# An antibody Fv against a MarR family regulator

The surface this antibody covers is a short loop carrying proline, tyrosine and aspartate, together with the helices around it. One flank is rich in arginine and lysine, while the other sets a valine and an isoleucine among polar side chains. It belongs to a MarR family DNA-binding transcriptional regulator from Sporomusa, and the sequence here may be just one domain of that protein.

Target: MEIDGLLMHQLFQTTRIISYSLNRYFSPYDLHFSEWGIIITLMEREPMTQRGLAAYLNVEPAAISKSLTRMERKGLIMREVGSDRREKRVFLTEEAKKNYQVWNNIAGEHRKAVLADLDWGKKNEIYQLLKGICQATQQCEEKKQ

Starting design: VH: QVQLQESGPGLVAPSQSLSITCTVSGFSLTRYRVNWVRQPPGKGLEWLGMILTEGGTLYNSALKSRLSISKDNSKSQVFLKMNSLHTDDTARYYCARMDNPYLAYWGQGTTVTVSS VL: DIVLTQSPASLSASVGETVTITCRASGNVINLVAWYQQKQGKSPQLLVYYASNLADGVPSRFSGSGSGTQYSLKINSLQPDDFGSYYCQHKFLTFTFGGGTKLEIK

A model of the two together, with the target as the first chain:
Amino acid sequence: MEIDGLLMHQLFQTTRIISYSLNRYFSPYDLHFSEWGIIITLMEREPMTQRGLAAYLNVEPAAISKSLTRMERKGLIMREVGSDRREKRVFLTEEAKKNYQVWNNIAGEHRKAVLADLDWGKKNEIYQLLKGICQATQQCEEKKQ
Amino acid sequence: QVQLQESGPGLVAPSQSLSITCTVSGFSLTRYRVNWVRQPPGKGLEWLGMILTEGGTLYNSALKSRLSISKDNSKSQVFLKMNSLHTDDTARYYCARMDNPYLAYWGQGTTVTVSS
Amino acid sequence: DIVLTQSPASLSASVGETVTITCRASGNVINLVAWYQQKQGKSPQLLVYYASNLADGVPSRFSGSGSGTQYSLKINSLQPDDFGSYYCQHKFLTFTFGGGTKLEIK
């Protein structure tokens, strides 16, 4: 297997393993890592439409819809009709905001465990490389129009 | 108002099964986790397990093989079942609502005596 | 699993005294520590959560502190109603109570 294939395979495997591990950290707190991604986004950017969340998180609309339904049932979000009656705006509940610090601390401990062997310089280098791959991929998609 | 109330058998013979019902009011089981905790006479608190809002369960590893926790969201009830009882399982059994991973609201507890 | 060692196991004190109860964890519990009070014949009641936050309705003479592996509950100016048992609990990935501290009137 050539290095390009090995690299891409490893990238997907690493992401899958990290997500599985994060879910195990969140399981005692009745949270899924995808719900955490939505919570982080809403803490910074609420209110957002469901379509806006899907676009921002690079997640399929059906997956966002399913997550939001579970989160609303759990009391983590609320939805209300905006000025465009075709789309609801999504907000965090006050209960979710009160829990945020606990969830954020759990995510932080997970990151410490996962990244323990990397110093700041290596973390920054990996971050810049991944950012570059992301930009190149987006440019390829735009050129295919 | 948030309330939890345990209802159990009182007296149970060894080797039999224990079933306790926690009836809740003032909140939805789809929004809050519920924990089970027991306290043997004159002893400390022991966490037994909990049921998550989406129905998953976590158990005390020492008791896991004998425990089953379930719920009925529409009836606002959480159920504890413990099999293969021993006299050491004599205790007061509590259910409690978990808020921001702390047990903020407790039931009064129900005493279960395991005796011949 | 992280074990909590609570000390002392029992403590005698007079009304008006100040007491401190400690809880030592076998590993870092990242401030996910609660303290509960249990009066004789009653259900436990939450006193402190997230190591140092007072639960609603808890008098300010109670205070929690600590970080990492070491946590404390302090009770200033003991009142007659404060005698009973006290338990710490951590909730980092697993859930464990300390062994308890019985606070008795001297």

All structures and binding outcomes here are computed predictions, and none has been measured in the laboratory. Binder residues carry H: for the heavy chain or L: for the light chain, target residues have no prefix, and numbering runs sequentially along each chain. Each variant is made from, and compared with, the working design, meaning the best one so far.

## CDR-L3 and the target loop

Q: What happens when L:L93I exchanges a leucine in CDR-L3 for its isomer?

A: The edit is predicted to impair binding severely. L:L93 rests against Y25 and makes a backbone hydrogen bond to Y29, whereas the variant has no reliable placement on the target. Isoleucine is similarly hydrophobic but branches next to the backbone, so shape is the likely difficulty.

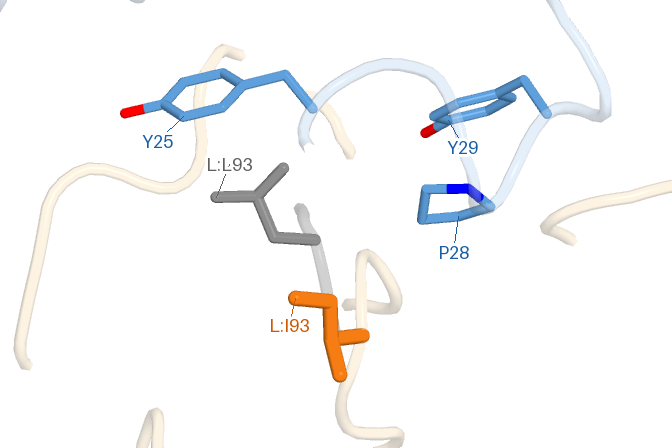
L:L93I, with the old side chain in gray, the new one in orange, and target residues Y25, P28 and Y29 in blue. Each close-up shows one of several predicted models, with close polar atoms joined by dashes; the text counts only contacts that most of the models share.

Q: How does a large aromatic fare at the same position, in L:L93W?

A: It is expected to reduce affinity. Tryptophan could in principle stack with Y25, but no dependable binding geometry emerges. The space that holds leucine may not accommodate a broad, rigid ring.

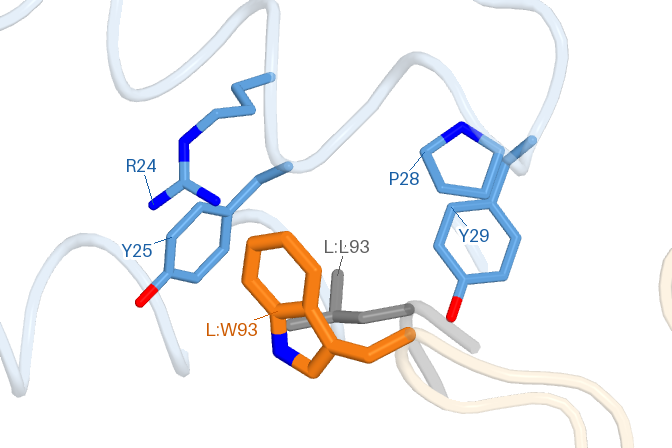
L:L93W with target residues R24, Y25, P28 and Y29.

## The flanking helices

Q: What does tryptophan do in CDR-H1, through H:R31W?

A: Binding is predicted to be impaired. H:R31 lies against K74 and G75 and forms a salt bridge with E95. Tryptophan cannot supply that charge pairing, although the variant's placement is too uncertain to separate lost charge from added bulk.

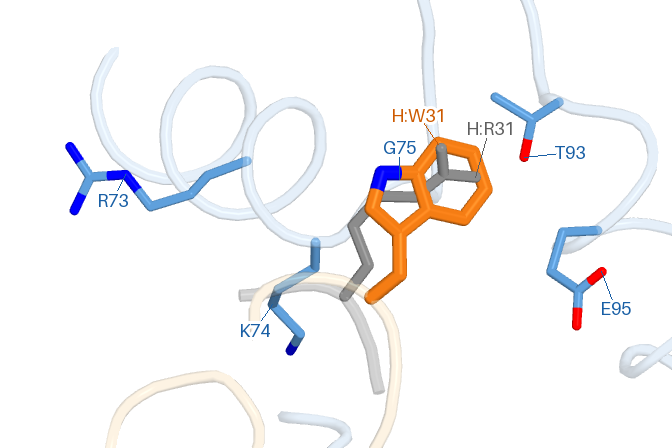
H:R31W near target residues K74, G75 and E95.

Q: Suppose L:L32A shortens a leucine in CDR-L1 to a methyl group. What follows?

A: A large reduction in affinity is expected. L:L32 makes a hydrophobic contact with V102, and with alanine the antibody is no longer placed convincingly. A methyl group is probably too short to shield this nonpolar part of the helix from water.

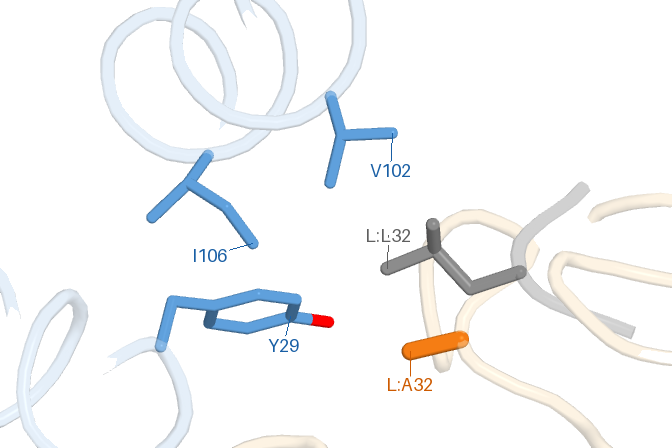
L:L32A with target residues Y29, V102 and I106.

Q: What comes of putting an acid into CDR-L2 with L:Y50E?

A: Predicted binding is essentially unchanged. L:Y50 leans on Q101 and hydrogen bonds to N105, while glutamate only grazes V102, and the hydrogen bond from H:Y32 to E95 also disappears. The contacts do not explain why these losses cost so little. The working design keeps its tyrosine.

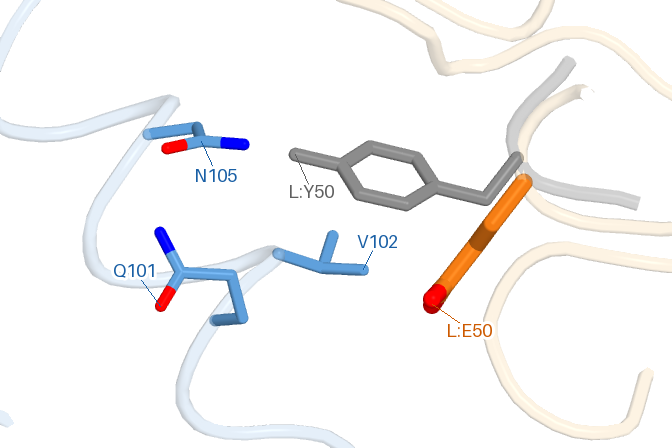
L:Y50E beside target residues Q101, V102 and N105.

## Around P28 and Y29

Q: Back in CDR-H1, how does H:R33W turn out?

A: This variant is predicted to impair binding greatly. H:R33 donates a hydrogen bond to the backbone of P28 and lies along Y29 and D30. A flexible, positively charged arm suits a loop that offers a carbonyl and an acid. Tryptophan presumably cannot follow the same path, and it yields no trustworthy complex.

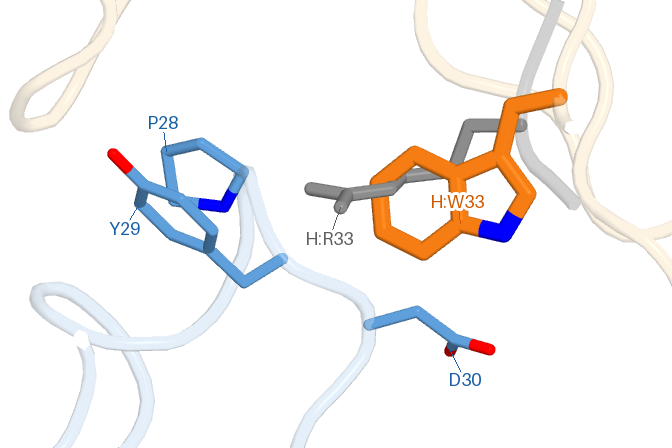
H:R33W with target residues P28, Y29 and D30.

Q: What if L:L93G removes the CDR-L3 leucine's side chain altogether?

A: The edit is expected to reduce affinity. Glycine has nothing to lay against Y25, and its flexibility may unsettle the backbone that bonds to Y29, though the new contacts cannot be read with confidence. Taken with isoleucine and tryptophan, this suggests that the site favors leucine's particular size and shape.

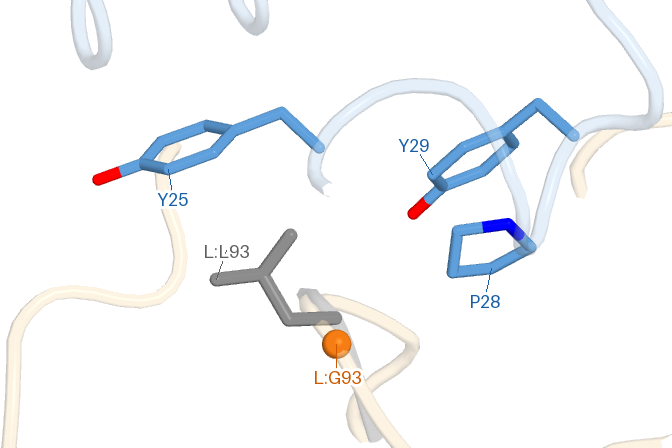
L:L93G with target residues Y25, P28 and Y29.

Q: Two residues along, what is the effect of trading a ring for a charge in L:F95R?

A: Severely impaired binding is predicted. L:F95 sits against P28, which H:M50 and H:L58 also touch, and aromatic faces pair well with proline rings. Arginine leaves the binding geometry unresolved, plausibly because it brings a charge into this nonpolar cluster.

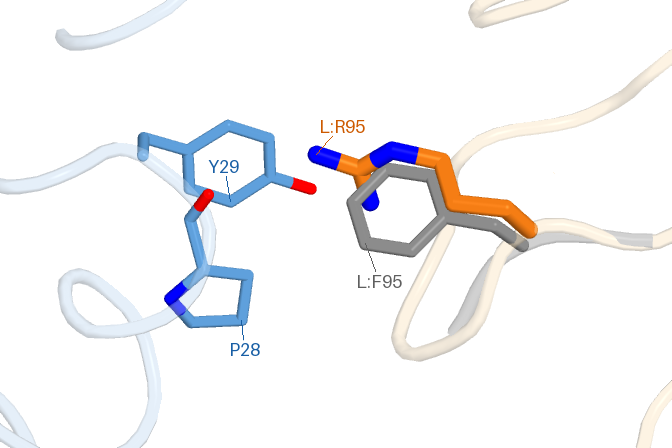
L:F95R, overlaid on the earlier design's pose, with target residues P28 and Y29.

## CDR-H3 and CDR-L3

Q: What does H:N100V, which replaces an amide in CDR-H3 with a small hydrocarbon, do to the design?

A: It is expected to enhance affinity. Valine touches N99, as asparagine does, but the light chain's contacts shift: L:I30 and L:L32 gain I106, while L:F92 loses it. The asparagine makes no hydrogen bond to the target, so valine may be cheaper to bury, though the contacts alone do not settle the cause. H:N100V joins the working design.

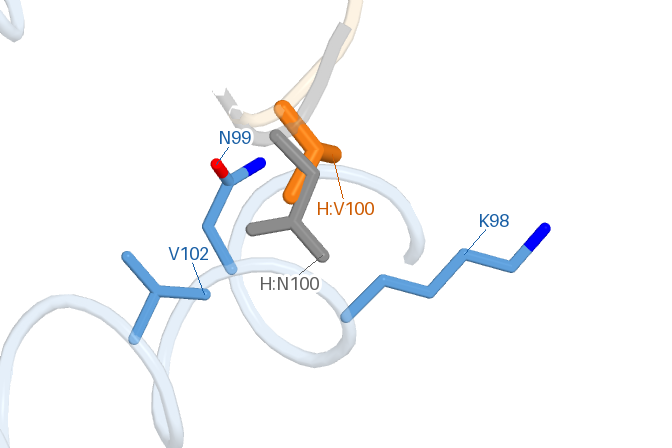
H:N100V with target residues K98, N99 and V102.

Q: With H:V100 in place, how does L:L93I fare?

A: Again it is predicted to impair binding severely. Leucine still meets Y25 and bonds through its backbone to Y29 in the working design, and isoleucine again gives no credible arrangement. The apparent preference for leucine's shape holds in both backgrounds.

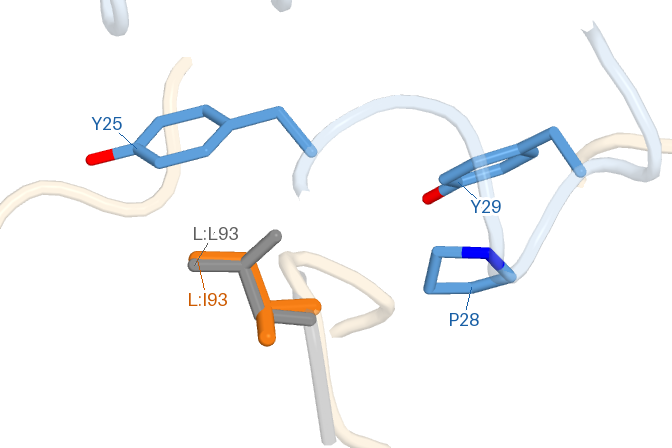
L:L93I shown with target residues Y25, P28 and Y29.

## The helix bearing V102

Q: What happens when L:Y50S keeps a hydroxyl in CDR-L2 but drops the ring?

A: Reduced affinity is expected. In this working design, L:Y50 hydrogen bonds to Q101 and N105 and rests against Q101 and V102. Serine just brushes V102, while L:F92 regains I106. The shorter side chain probably cannot carry its hydroxyl to the target's amides. Yet glutamate also gives up the tyrosine's contacts, with no predicted penalty in the starting design, so the background or the particular replacement may matter too.

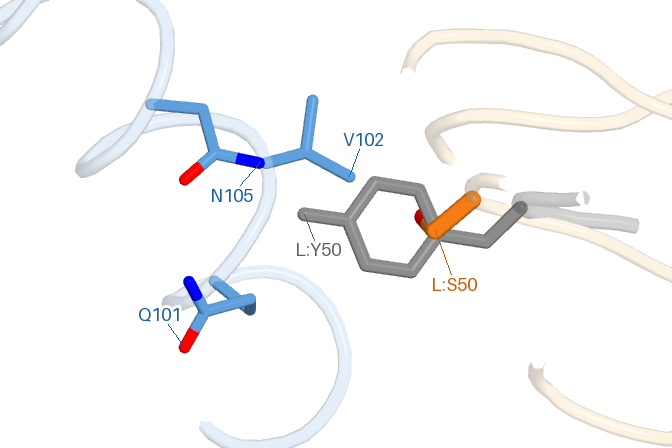
L:Y50S beside target residues Q101, V102 and N105.

Q: And what of an acid in CDR-L1, with L:L32D?

A: The edit is expected to reduce affinity sharply. L:L32 now touches both V102 and I106, and neither can compensate a carboxylate for the water it would shed. The variant cannot be positioned reliably. Alanine and aspartate together point to a need for a sizeable nonpolar side chain here.

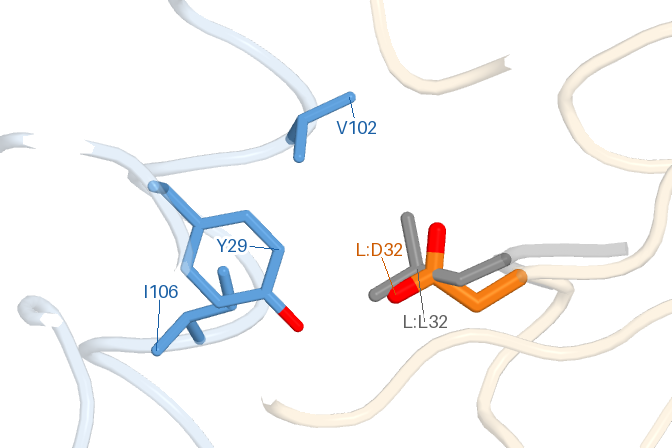
L:L32D, overlaid on the earlier design's pose, with target residues Y29, V102 and I106.

## Beside D30 and Y29

Q: In CDR-H2, what results when H:T53Y moves a hydroxyl out to the end of a ring?

A: The variant is predicted to impair binding. H:T53 nestles against D30 and hydrogen bonds to it through both backbone and side chain. No clear binding mode emerges with tyrosine, whose hydroxyl probably lies too far out to reproduce that close fit.

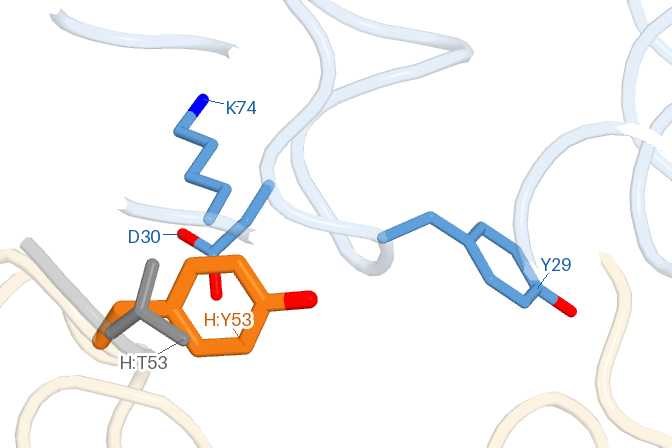
H:T53Y with target residues Y29, D30 and K74.

Q: How does the design respond to L:F92L, an aromatic to aliphatic edit in CDR-L3?

A: Expected affinity stays about level. L:F92 touches E109, whereas leucine keeps no consistent contact with the target. Elsewhere, H:M98 and H:V100 reach Y29 and H:R31 reaches G75, while H:L52 leaves D30 and L:L93 loses its backbone hydrogen bond to Y29. These gains and losses may offset each other, and the edit is not carried forward.

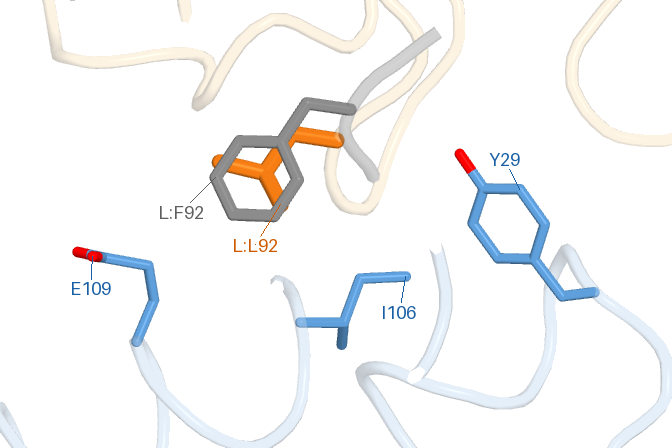
L:F92L with target residues Y29, I106 and E109.

Q: Next door, what follows when L:K91S replaces a long, charged side chain with a small, neutral one?

A: It is predicted to improve binding greatly. Both residues make the same backbone hydrogen bond to Y29, while contact with I106 passes from L:I30 and L:L32 back to L:F92. That exchange hardly accounts for so large a change. Lysine's side chain has no evident partner on the target, so removing it may relieve crowding or an unpaired charge among the antibody's loops. L:K91S enters the working design.

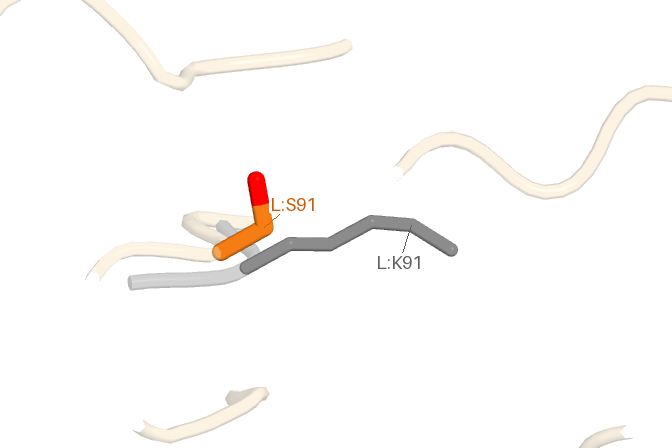
L:K91S, with no target residue near enough to be drawn.

## The interface as a whole

The best design overall combines H:N100V and L:K91S. It is predicted to bind far better than the starting design, and its interface is modelled with moderate confidence.

Final design: VH: QVQLQESGPGLVAPSQSLSITCTVSGFSLTRYRVNWVRQPPGKGLEWLGMILTEGGTLYNSALKSRLSISKDNSKSQVFLKMNSLHTDDTARYYCARMDVPYLAYWGQGTTVTVSS VL: DIVLTQSPASLSASVGETVTITCRASGNVINLVAWYQQKQGKSPQLLVYYASNLADGVPSRFSGSGSGTQYSLKINSLQPDDFGSYYCQHSFLTFTFGGGTKLEIK

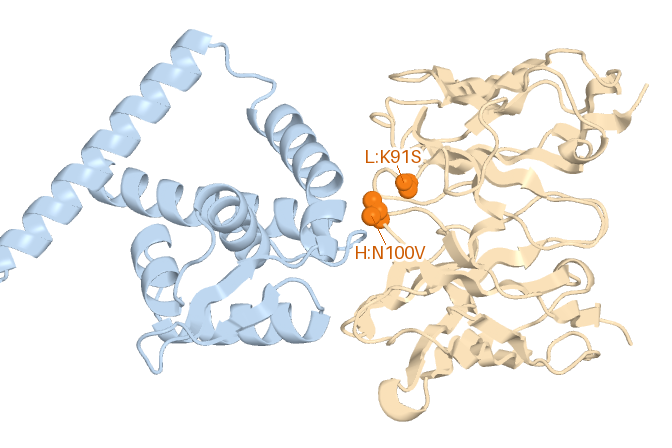
The whole final complex, with the target in pale blue, the binder in pale orange, and the side chains from H:N100V and L:K91S as orange spheres.

The predictions favor a binder that closely surrounds the target loop from P28 to D30. P28 suits nonpolar neighbors, with the ring of L:F95 joined by H:M50 and H:L58. The slender H:R33 reaches the loop's backbone, the compact H:T53 hydrogen bonds to D30, and L:L93 fits against Y25 better than any replacement tried.

Along the helix bearing V102, the predictions favor a full-sized hydrophobic side chain at L:L32 and valine over asparagine at H:100. At L:91, where the backbone makes the bond to Y29, small, neutral serine is strongly preferred to lysine. There is some latitude at L:F92, which tolerates leucine, and the evidence at L:Y50 is mixed, leaving tyrosine a reasonable choice.

The changes to avoid, on these predictions, are bulky aromatics in place of H:R31, H:R33 or H:T53, charges in place of L:L32 or L:F95, and shortening or reshaping the leucines that meet V102 and Y25.